# Side-chain replacements in a nanobody against a Knr4/Smi1-like protein

The starting design was a nanobody (VHH) of 119 residues, modelled against a Knr4/Smi1-like domain-containing protein from Bacteroidota.

Target sequence: MKDNIIEAFFSAFFNARKLTSVYTKDTPKEMMASPVDEEGWFIWKPLNGTFSAEDYRKVEEKFNVVFPQSFINFHKRYFFLDCDCRLLRLPYSNPNQPLQEITDPLEDADYLASLGLYPFAWEGNDNGHLVFDGREDKENNEFPIRLFDYSWDELDGLSAIIFSSFSKLLECLTHYMKEVKTRQDFDVVPDFLEIDPEGAGKYGREYWLGWAGMMKGNYEYFKDNPWPF

Starting nanobody: EVQLVESGGGLVQPGRSLTLSCAASGFTRRNPNMGWYRQAPGKQRELVAAIYEREKGYADSVKGRFTISRDNAKNSIYLQMNSLRPEDTALYYCARLNLGYFLYRPDYWGQGTQVTVSS

The two are predicted to dock like this:
Amino acid sequence: MKDNIIEAFFSAFFNARKLTSVYTKDTPKEMMASPVDEEGWFIWKPLNGTFSAEDYRKVEEKFNVVFPQSFINFHKRYFFLDCDCRLLRLPYSNPNQPLQEITDPLEDADYLASLGLYPFAWEGNDNGHLVFDGREDKENNEFPIRLFDYSWDELDGLSAIIFSSFSKLLECLTHYMKEVKTRQDFDVVPDFLEIDPEGAGKYGREYWLGWAGMMKGNYEYFKDNPWPF
Amino acid sequence: EVQLVESGGGLVQPGRSLTLSCAASGFTRRNPNMGWYRQAPGKQRELVAAIYEREKGYADSVKGRFTISRDNAKNSIYLQMNSLRPEDTALYYCARLNLGYFLYRPDYWGQGTQVTVSS
Repeated sequence: MKDNIIEAFFSAFFNARKLTSVYTKDTPKEMMASPVDEEGWFIWKPLNGTFSAEDYRKVEEKFNVVFPQSFINFHKRYFFLDCDCRLLRLPYSNPNQPLQEITDPLEDADYLASLGLYPFAWEGNDNGHLVFDGREDKENNEFPIRLFDYSWDELDGLSAIIFSSFSKLLECLTHYMKEVKTRQDFDVVPDFLEIDPEGAGKYGREYWLGWAGMMKGNYEYFKDNPWPF
Repeated sequence: EVQLVESGGGLVQPGRSLTLSCAASGFTRRNPNMGWYRQAPGKQRELVAAIYEREKGYADSVKGRFTISRDNAKNSIYLQMNSLRPEDTALYYCARLNLGYFLYRPDYWGQGTQVTVSS
């Protein structure tokens, strides 16, 4: 994955919203950019990442999984906290909890690794993990991505391909974060079909148009049935 | 395992105050969208207050009297109920709100805590 895709994502992420996180005992002091407020929030700042490729290989070995090179390059680039892109959440990188956010999805669904499905992220409503589909033979392990939905038993919860690669996931999310500043989310999400024609467009059409439909339904319902805030 | 546990209910006189608490555990998101619902005898469960990310909202019947808040260090949300009226008598539930359905739909519920406002 080219460094410009990674930098474009982080530029969009760091500018899309105020960088806030909840204070915990594991909060890295060097990333704090504000005091903790009365509700337990603080503002954070990113730092250059210092984990090595070997640190990721140790996780791969422990859990018998294979990460795409693009994912490793992405996660290594910065220390960063809460990375909630609404449609999905990416594992943050905390120097005080080395790679804990990478290992958490693997521990949650460890049997998937034996099937060649490598969980790495969370679906935006916590319905499941996003997984790399390692059953496909891809250069540099740039596997397609699927959702594994917890609400189903066994592998019946595995979606169609929703992204053709992690690089395309980053391109789609970068586009999303930029465009929702001036456009409704349900108008932006269908753009993924064109940004990732071989994944989102070819296989993921029903999934992403489903998201857009839910977002539009929410918007229309709220206009007619405003809740109290 | 996801758990929501409400507490703080009780019997109070009209005009008095109560604070309800909801302890949340087992969510992977540190800041889940949450709501307080209530169900009076013979009535449907209704949304009373919600906290979505950092924004707060209230039903018209409680606006100005009830305040929702969050303590992220304790993974808890609260409902401060002031100037209580007999019509506030209900079983109060804490719920996690799901963004991706017909929206602000609860998908995890607590057991509920009874609030009774009576002379």

All structures were computed, and every verdict on binding came from a prediction of the interface, not a measurement. Residues are numbered sequentially along each chain, not by an antibody scheme.

All three binding loops met the target. In CDR1, Thr28, Arg29 and Arg30 made polar contacts with target Asp84, Arg89, Tyr92 and Asp126, while Asn31 rested on target Trp41. CDR2 formed salt bridges with target Asp37 and Glu39. CDR3 ran from target Asn125 and Asp126 to the aromatic rings of target Tyr221 and Trp227. The framework also took part, with Leu47 against target Trp227 and Asn72 against target Val22 and Trp41.

## Round 1: p.Tyr52Trp

The replacement enlarged Tyr52 in CDR2, which only grazed target Arg86, Trp227 and Phe229. Predicted binding was about the same, and the starting design remained the running best.

The tryptophan lay against target Pro228 and Phe229, and binder Tyr104 also reached that phenylalanine. The extra packing brought no evident benefit.

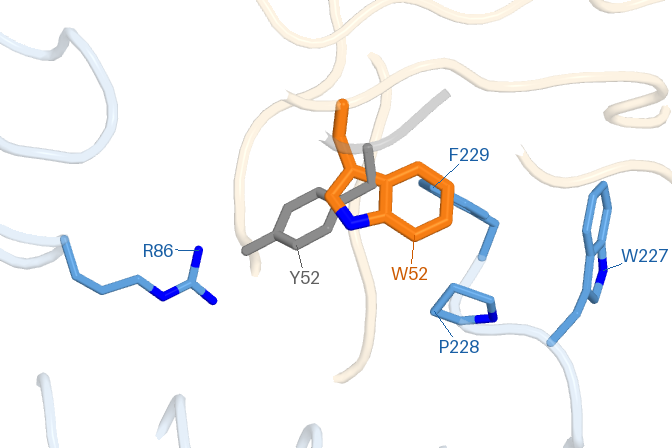
The p.Tyr52Trp site, with the old side chain in gray, the new one in orange, and target Arg86, Trp227, Pro228 and Phe229 in blue. Dashes in these pictures mark polar contacts in a single prediction; only those that persist from model to model count as bonds in the text.

## Round 2: p.Arg30Glu

This round reversed the charge of Arg30 in CDR1, which hydrogen-bonded to target Tyr92. The variant was a poorer predicted binder and was set aside.

The glutamate could not be placed reliably. With target Asp82 nearby, charge repulsion may have added to the cost of removing the arginine.

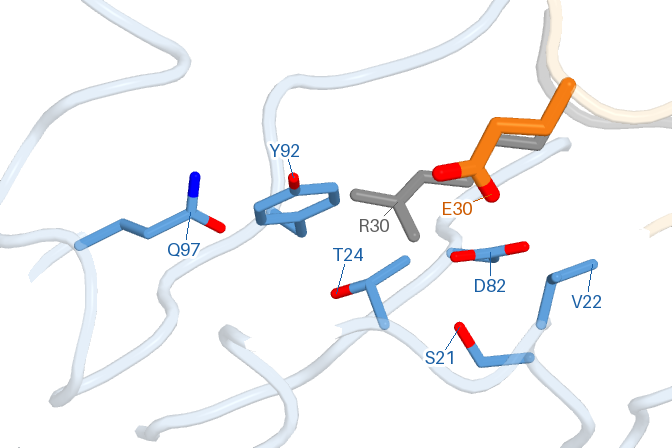
The p.Arg30Glu site with target Val22, Asp82, Tyr92 and their neighbours.

## Round 3: p.Leu103Gly

Leu103 in CDR3, in faint contact with target Gly217 and Asn218, lost its side chain. The result was a better predicted binder and became the running best.

The glycine backbone hydrogen-bonded to target Asn218, and binder Leu99 settled against the same residue. Binder Arg54 gained a salt bridge to target Glu39, while binder Thr28 lost its bond to target Asp126. Less bulk and greater backbone freedom probably let CDR3 fit more closely along the target helix.

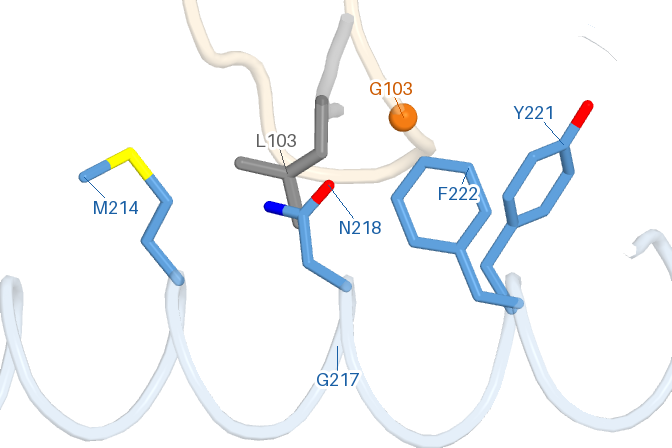
The p.Leu103Gly site beside target Met214, Gly217, Asn218, Tyr221 and Phe222.

## Round 4: p.Arg29Phe

Phenylalanine replaced Arg29 in CDR1, which formed salt bridges with target Asp84 and Asp126 and bonded to the backbone of target Gly124. This gave a poorer predicted binder, so arginine stayed.

The ring found no lasting partner, and binder Arg54 lost its bridge to target Glu39. The arginine's polar contacts apparently outweighed any repulsion from nearby target Arg89.

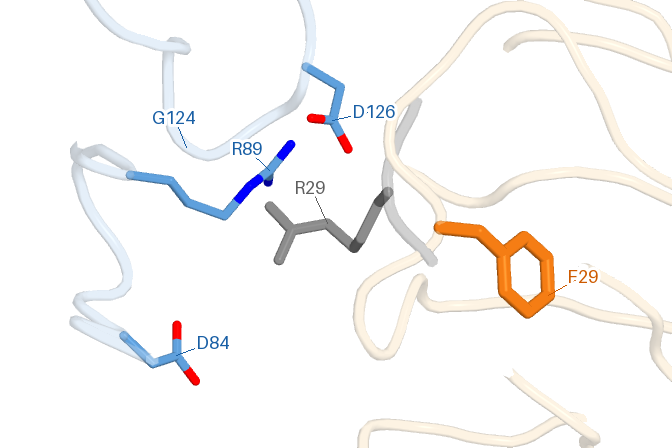
Target Asp84, Arg89, Gly124 and Asp126 around p.Arg29Phe.

## Round 5: p.Asn31Pro

Asn31 in CDR1, resting on target Trp41, became proline. The design was a poorer predicted binder than the running best and was dropped.

Proline touched target Val22 as well as Trp41, but the neighbouring arginines changed partners. Binder Arg29 left target Asp84 for target Asp104, and binder Arg30 took its place. Proline restricts the backbone and lacks an amide hydrogen, so it may have bent the loop into a less suitable shape.

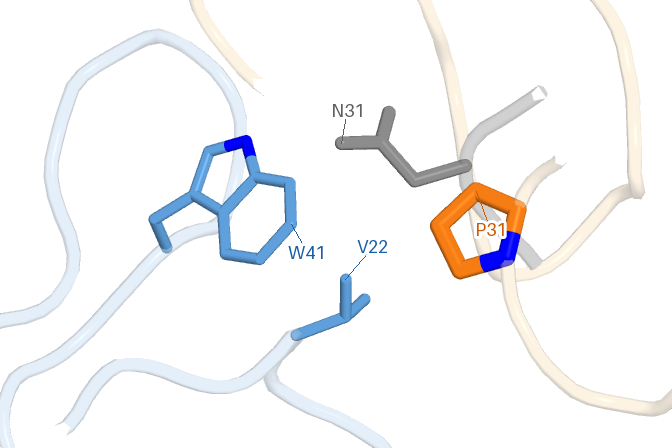
The p.Asn31Pro site with target Val22 and Trp41.

## Round 6: p.Phe102Asn

In CDR3, a small polar amide replaced Phe102, whose ring leaned on target Tyr221. The variant was neither a better nor a poorer predicted binder, and phenylalanine was retained.

Asparagine only brushed the tyrosine, and the backbones of binder Gly100, Tyr101 and Gly103 lost their hydrogen bonds to target Asn218. The contacts did not explain why these losses were tolerated.

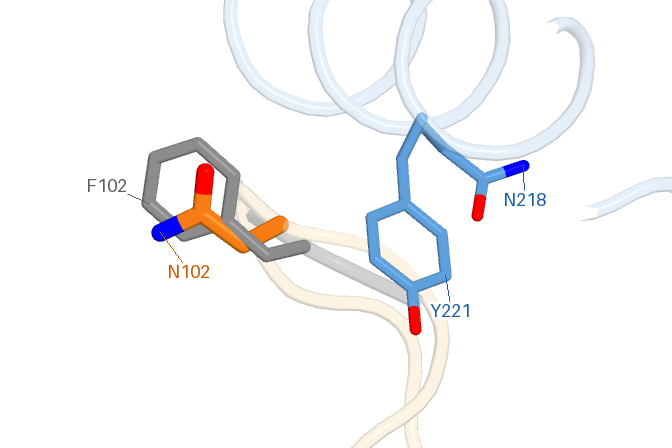
Target Asn218 and Tyr221 beside p.Phe102Asn.

## Round 7: p.Gly103Lys

Binder Gly103, bonded through its backbone to target Asn218, received a long, positively charged side chain. A poorer predicted binder resulted, and the running best stood.

Lysine made only glancing contact with target Asn218 and Phe222. Binder Leu99 and Gly100 lost their contacts with target Asn218, and binder Asn98 its bond to target Asn125. Like the original leucine, lysine probably hindered the loop's approach to the helix.

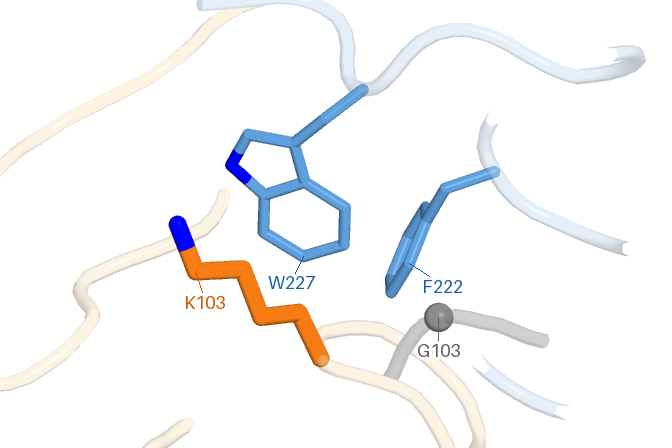
The p.Gly103Lys site with target Phe222 and Trp227, the old binder superimposed on the new pose.

## Round 8: p.Glu55Ser

Glu55 in CDR2 had no stable target contact in the running best and was shortened to serine. The two designs were comparable predicted binders, so glutamate remained.

Serine just reached target Phe229. Neither length nor charge seemed to matter much at this loosely engaged position.

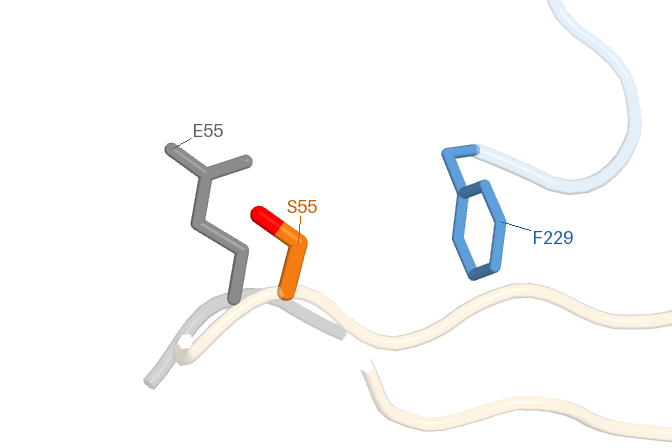
The p.Glu55Ser site near target Phe229.

## Round 9: p.Leu99Trp

Tryptophan replaced Leu99 in CDR3, which lay against target Met214 and Asn218 and bonded through its backbone to target Asn125. Predicted binding hardly moved, and leucine was kept.

Tryptophan preserved the backbone bond and packed against target Arg86 and Met214, while binder Tyr104 gained contact with target Pro228. One hydrophobic side chain apparently served as well as the other.

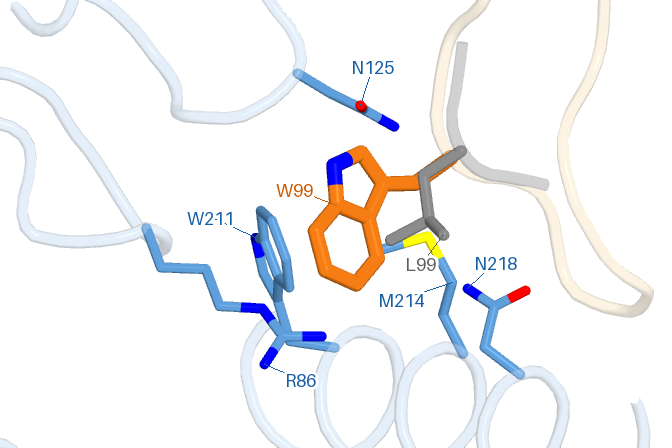
Target Arg86, Asn125, Trp211, Met214 and Asn218 around p.Leu99Trp.

## Round 10: p.Asn98Trp

Asn98 in CDR3 sat against target Asn125 and hydrogen-bonded to its backbone. With tryptophan there, the design was a similar predicted binder, leaving the running best unchanged.

The ring scarcely met target Asn125. Elsewhere, binder Arg30 gained a salt bridge to target Glu101 and binder Tyr101 bonded to the backbone of target Gly210, while binder Arg54 parted from target Glu39. Gains and losses may have cancelled.

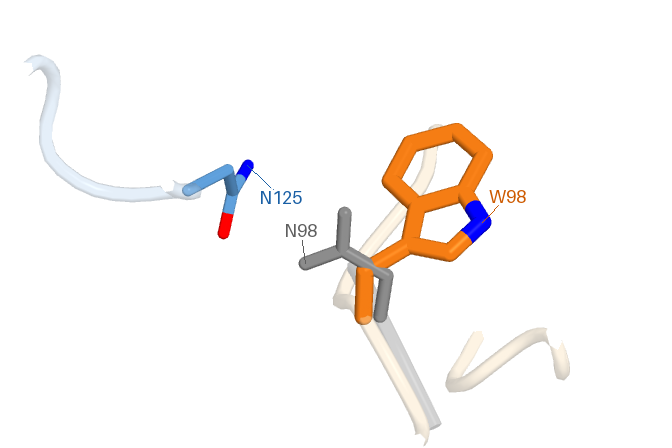
The p.Asn98Trp site with target Asn125.

## Round 11: p.Gly103Tyr

An aromatic side chain was placed at binder Gly103, whose backbone bonded to target Asn218. This was a poorer predicted binder, and glycine stayed.

Tyrosine packed against target Asn218, Phe222 and Phe229, but the backbone bond disappeared, and binder Asn98, Leu99 and Tyr101 each lost contacts. Leucine, lysine and tyrosine had all trailed glycine despite their different chemistry, which suggested that size or backbone flexibility governed this position.

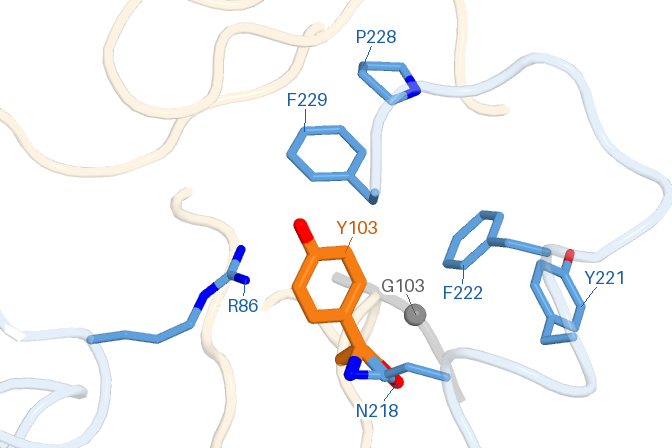
The p.Gly103Tyr site among target residues including Asn218, Tyr221, Phe222 and Phe229.

## Round 12: p.Arg105Glu

The charge was reversed at Arg105 in CDR3, which lightly touched target Tyr221. The variant was a better predicted binder and became the running best, carrying both Gly103 and Glu105.

Glutamate had no consistent partner on the target, so direct contacts did not account for the gain. An effect on loop shape or local charge balance was possible.

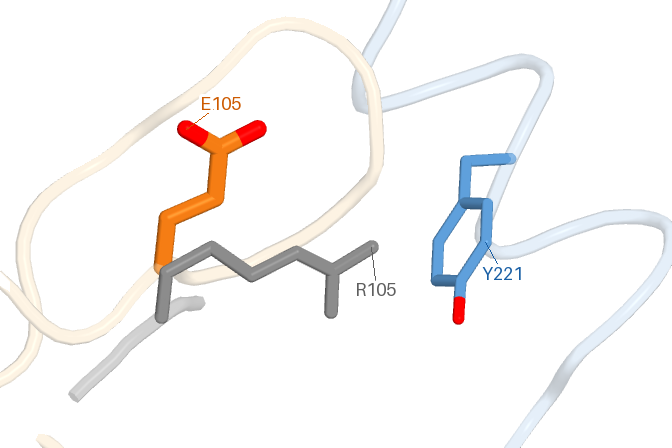
Target Tyr221 near p.Arg105Glu.

## Round 13: p.Arg29Thr

Threonine replaced binder Arg29, which bridged target Asp84 and Asp126, lay against target Arg89 and bonded to the backbone of target Gly124. The replacement made a poorer predicted binder and was not carried forward.

Threonine only skimmed target Asp126, and binder Thr28 switched its hydrogen bond from target Arg89 to that aspartate. Since neither a ring nor a small polar group had matched arginine, the site probably needed its reach and positive charge.

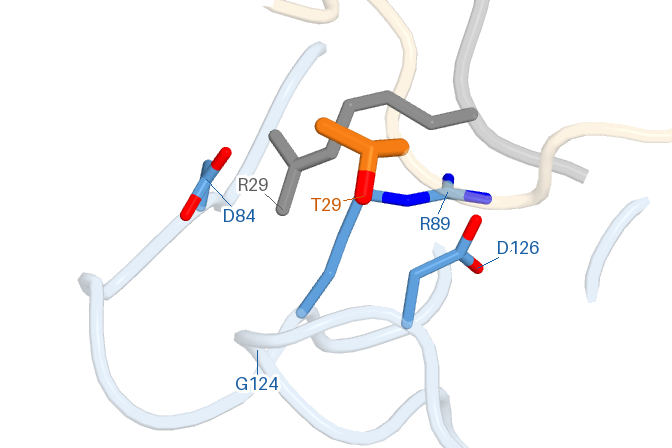
The p.Arg29Thr site with target Asp84, Arg89, Gly124 and Asp126.

## Round 14: p.Tyr104Thr

Tyr104 in CDR3, packed against target Phe222, was reduced to threonine. Compared with the running best, this was a poorer predicted binder, so tyrosine was retained.

Threonine made no sustained contact. Binder Phe102 picked up target Phe222, but binder Leu99 lost target Met214 and binder Arg29 lost its bridge to target Asp126. The tyrosine ring likely helped to seat CDR3, with effects extending across the interface.

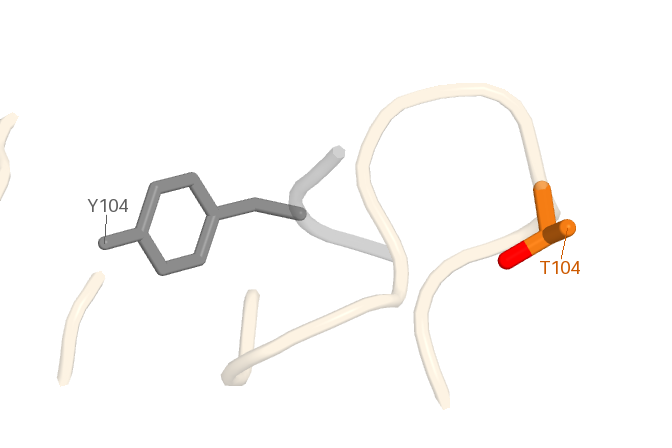
The p.Tyr104Thr site with the old binder superimposed on the new pose and no target residue near enough to draw.

## Round 15: p.Arg54Trp

Arg54 in CDR2, which in the running best rested on target Trp41 without forming a salt bridge, became tryptophan. The design was a better predicted binder and took over as the running best.

Tryptophan kept that contact and spread onto target Arg17, Lys18 and Leu19. Binder Arg30 gained a salt bridge to target Glu101 and binder Arg70 a backbone bond to target Glu39, although binder Glu53 came near the like charge of target Asp84. A broad, neutral ring probably suited this partly hydrophobic, partly basic patch better than another positive charge.

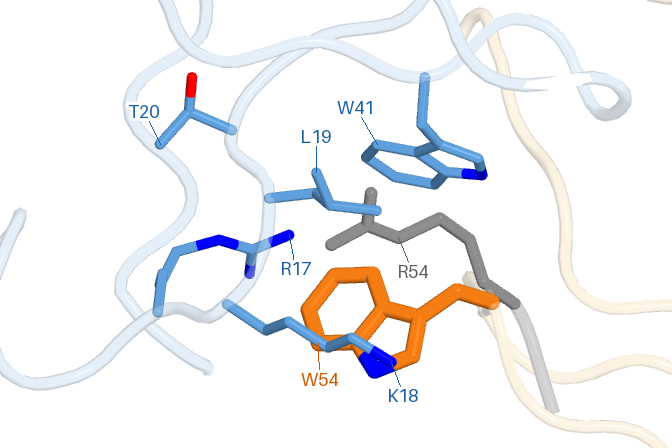
Target Arg17, Lys18, Leu19, Thr20 and Trp41 around p.Arg54Trp.

## The resulting design

The overall best combined p.Arg54Trp, p.Leu103Gly and p.Arg105Glu. It was a far better predicted binder than the start, with an interface modelled at moderate confidence.

Final nanobody: EVQLVESGGGLVQPGRSLTLSCAASGFTRRNPNMGWYRQAPGKQRELVAAIYEWEKGYADSVKGRFTISRDNAKNSIYLQMNSLRPEDTALYYCARLNLGYFGYEPDYWGQGTQVTVSS

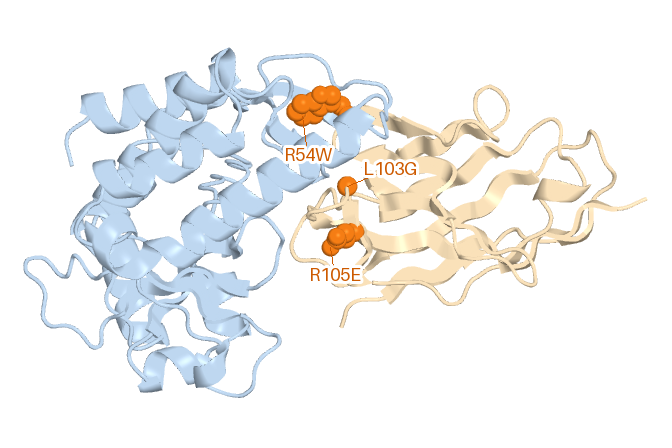
The whole final complex, with the target in pale blue, the binder in pale orange and the side chains that differ from the start as orange spheres.

## What this target wants from a binder

In CDR1, the predictions favored long, positive side chains: Arg29 for target Asp84 and Asp126, and Arg30 for target Asp82, Tyr92 and Glu101. In CDR2, they favored a large aromatic residue, Trp54, against target Arg17, Lys18, Leu19 and Trp41. In CDR3, they favored Gly103 beside target Asn218 and an aromatic Tyr104 against target Phe222 and Phe229. Glutamate was preferred to arginine at binder position 105, for reasons the contacts left open.

Binder positions 52, 55, 98, 99 and 102 each tolerated the one alternative tried. The predictions argued against removing the arginine at binder position 29, reversing the charge at 30, placing proline at 31, adding bulk at 103 or giving up the ring at 104. Added packing alone was no guarantee of better predicted binding, especially when neighbouring residues lost their own contacts.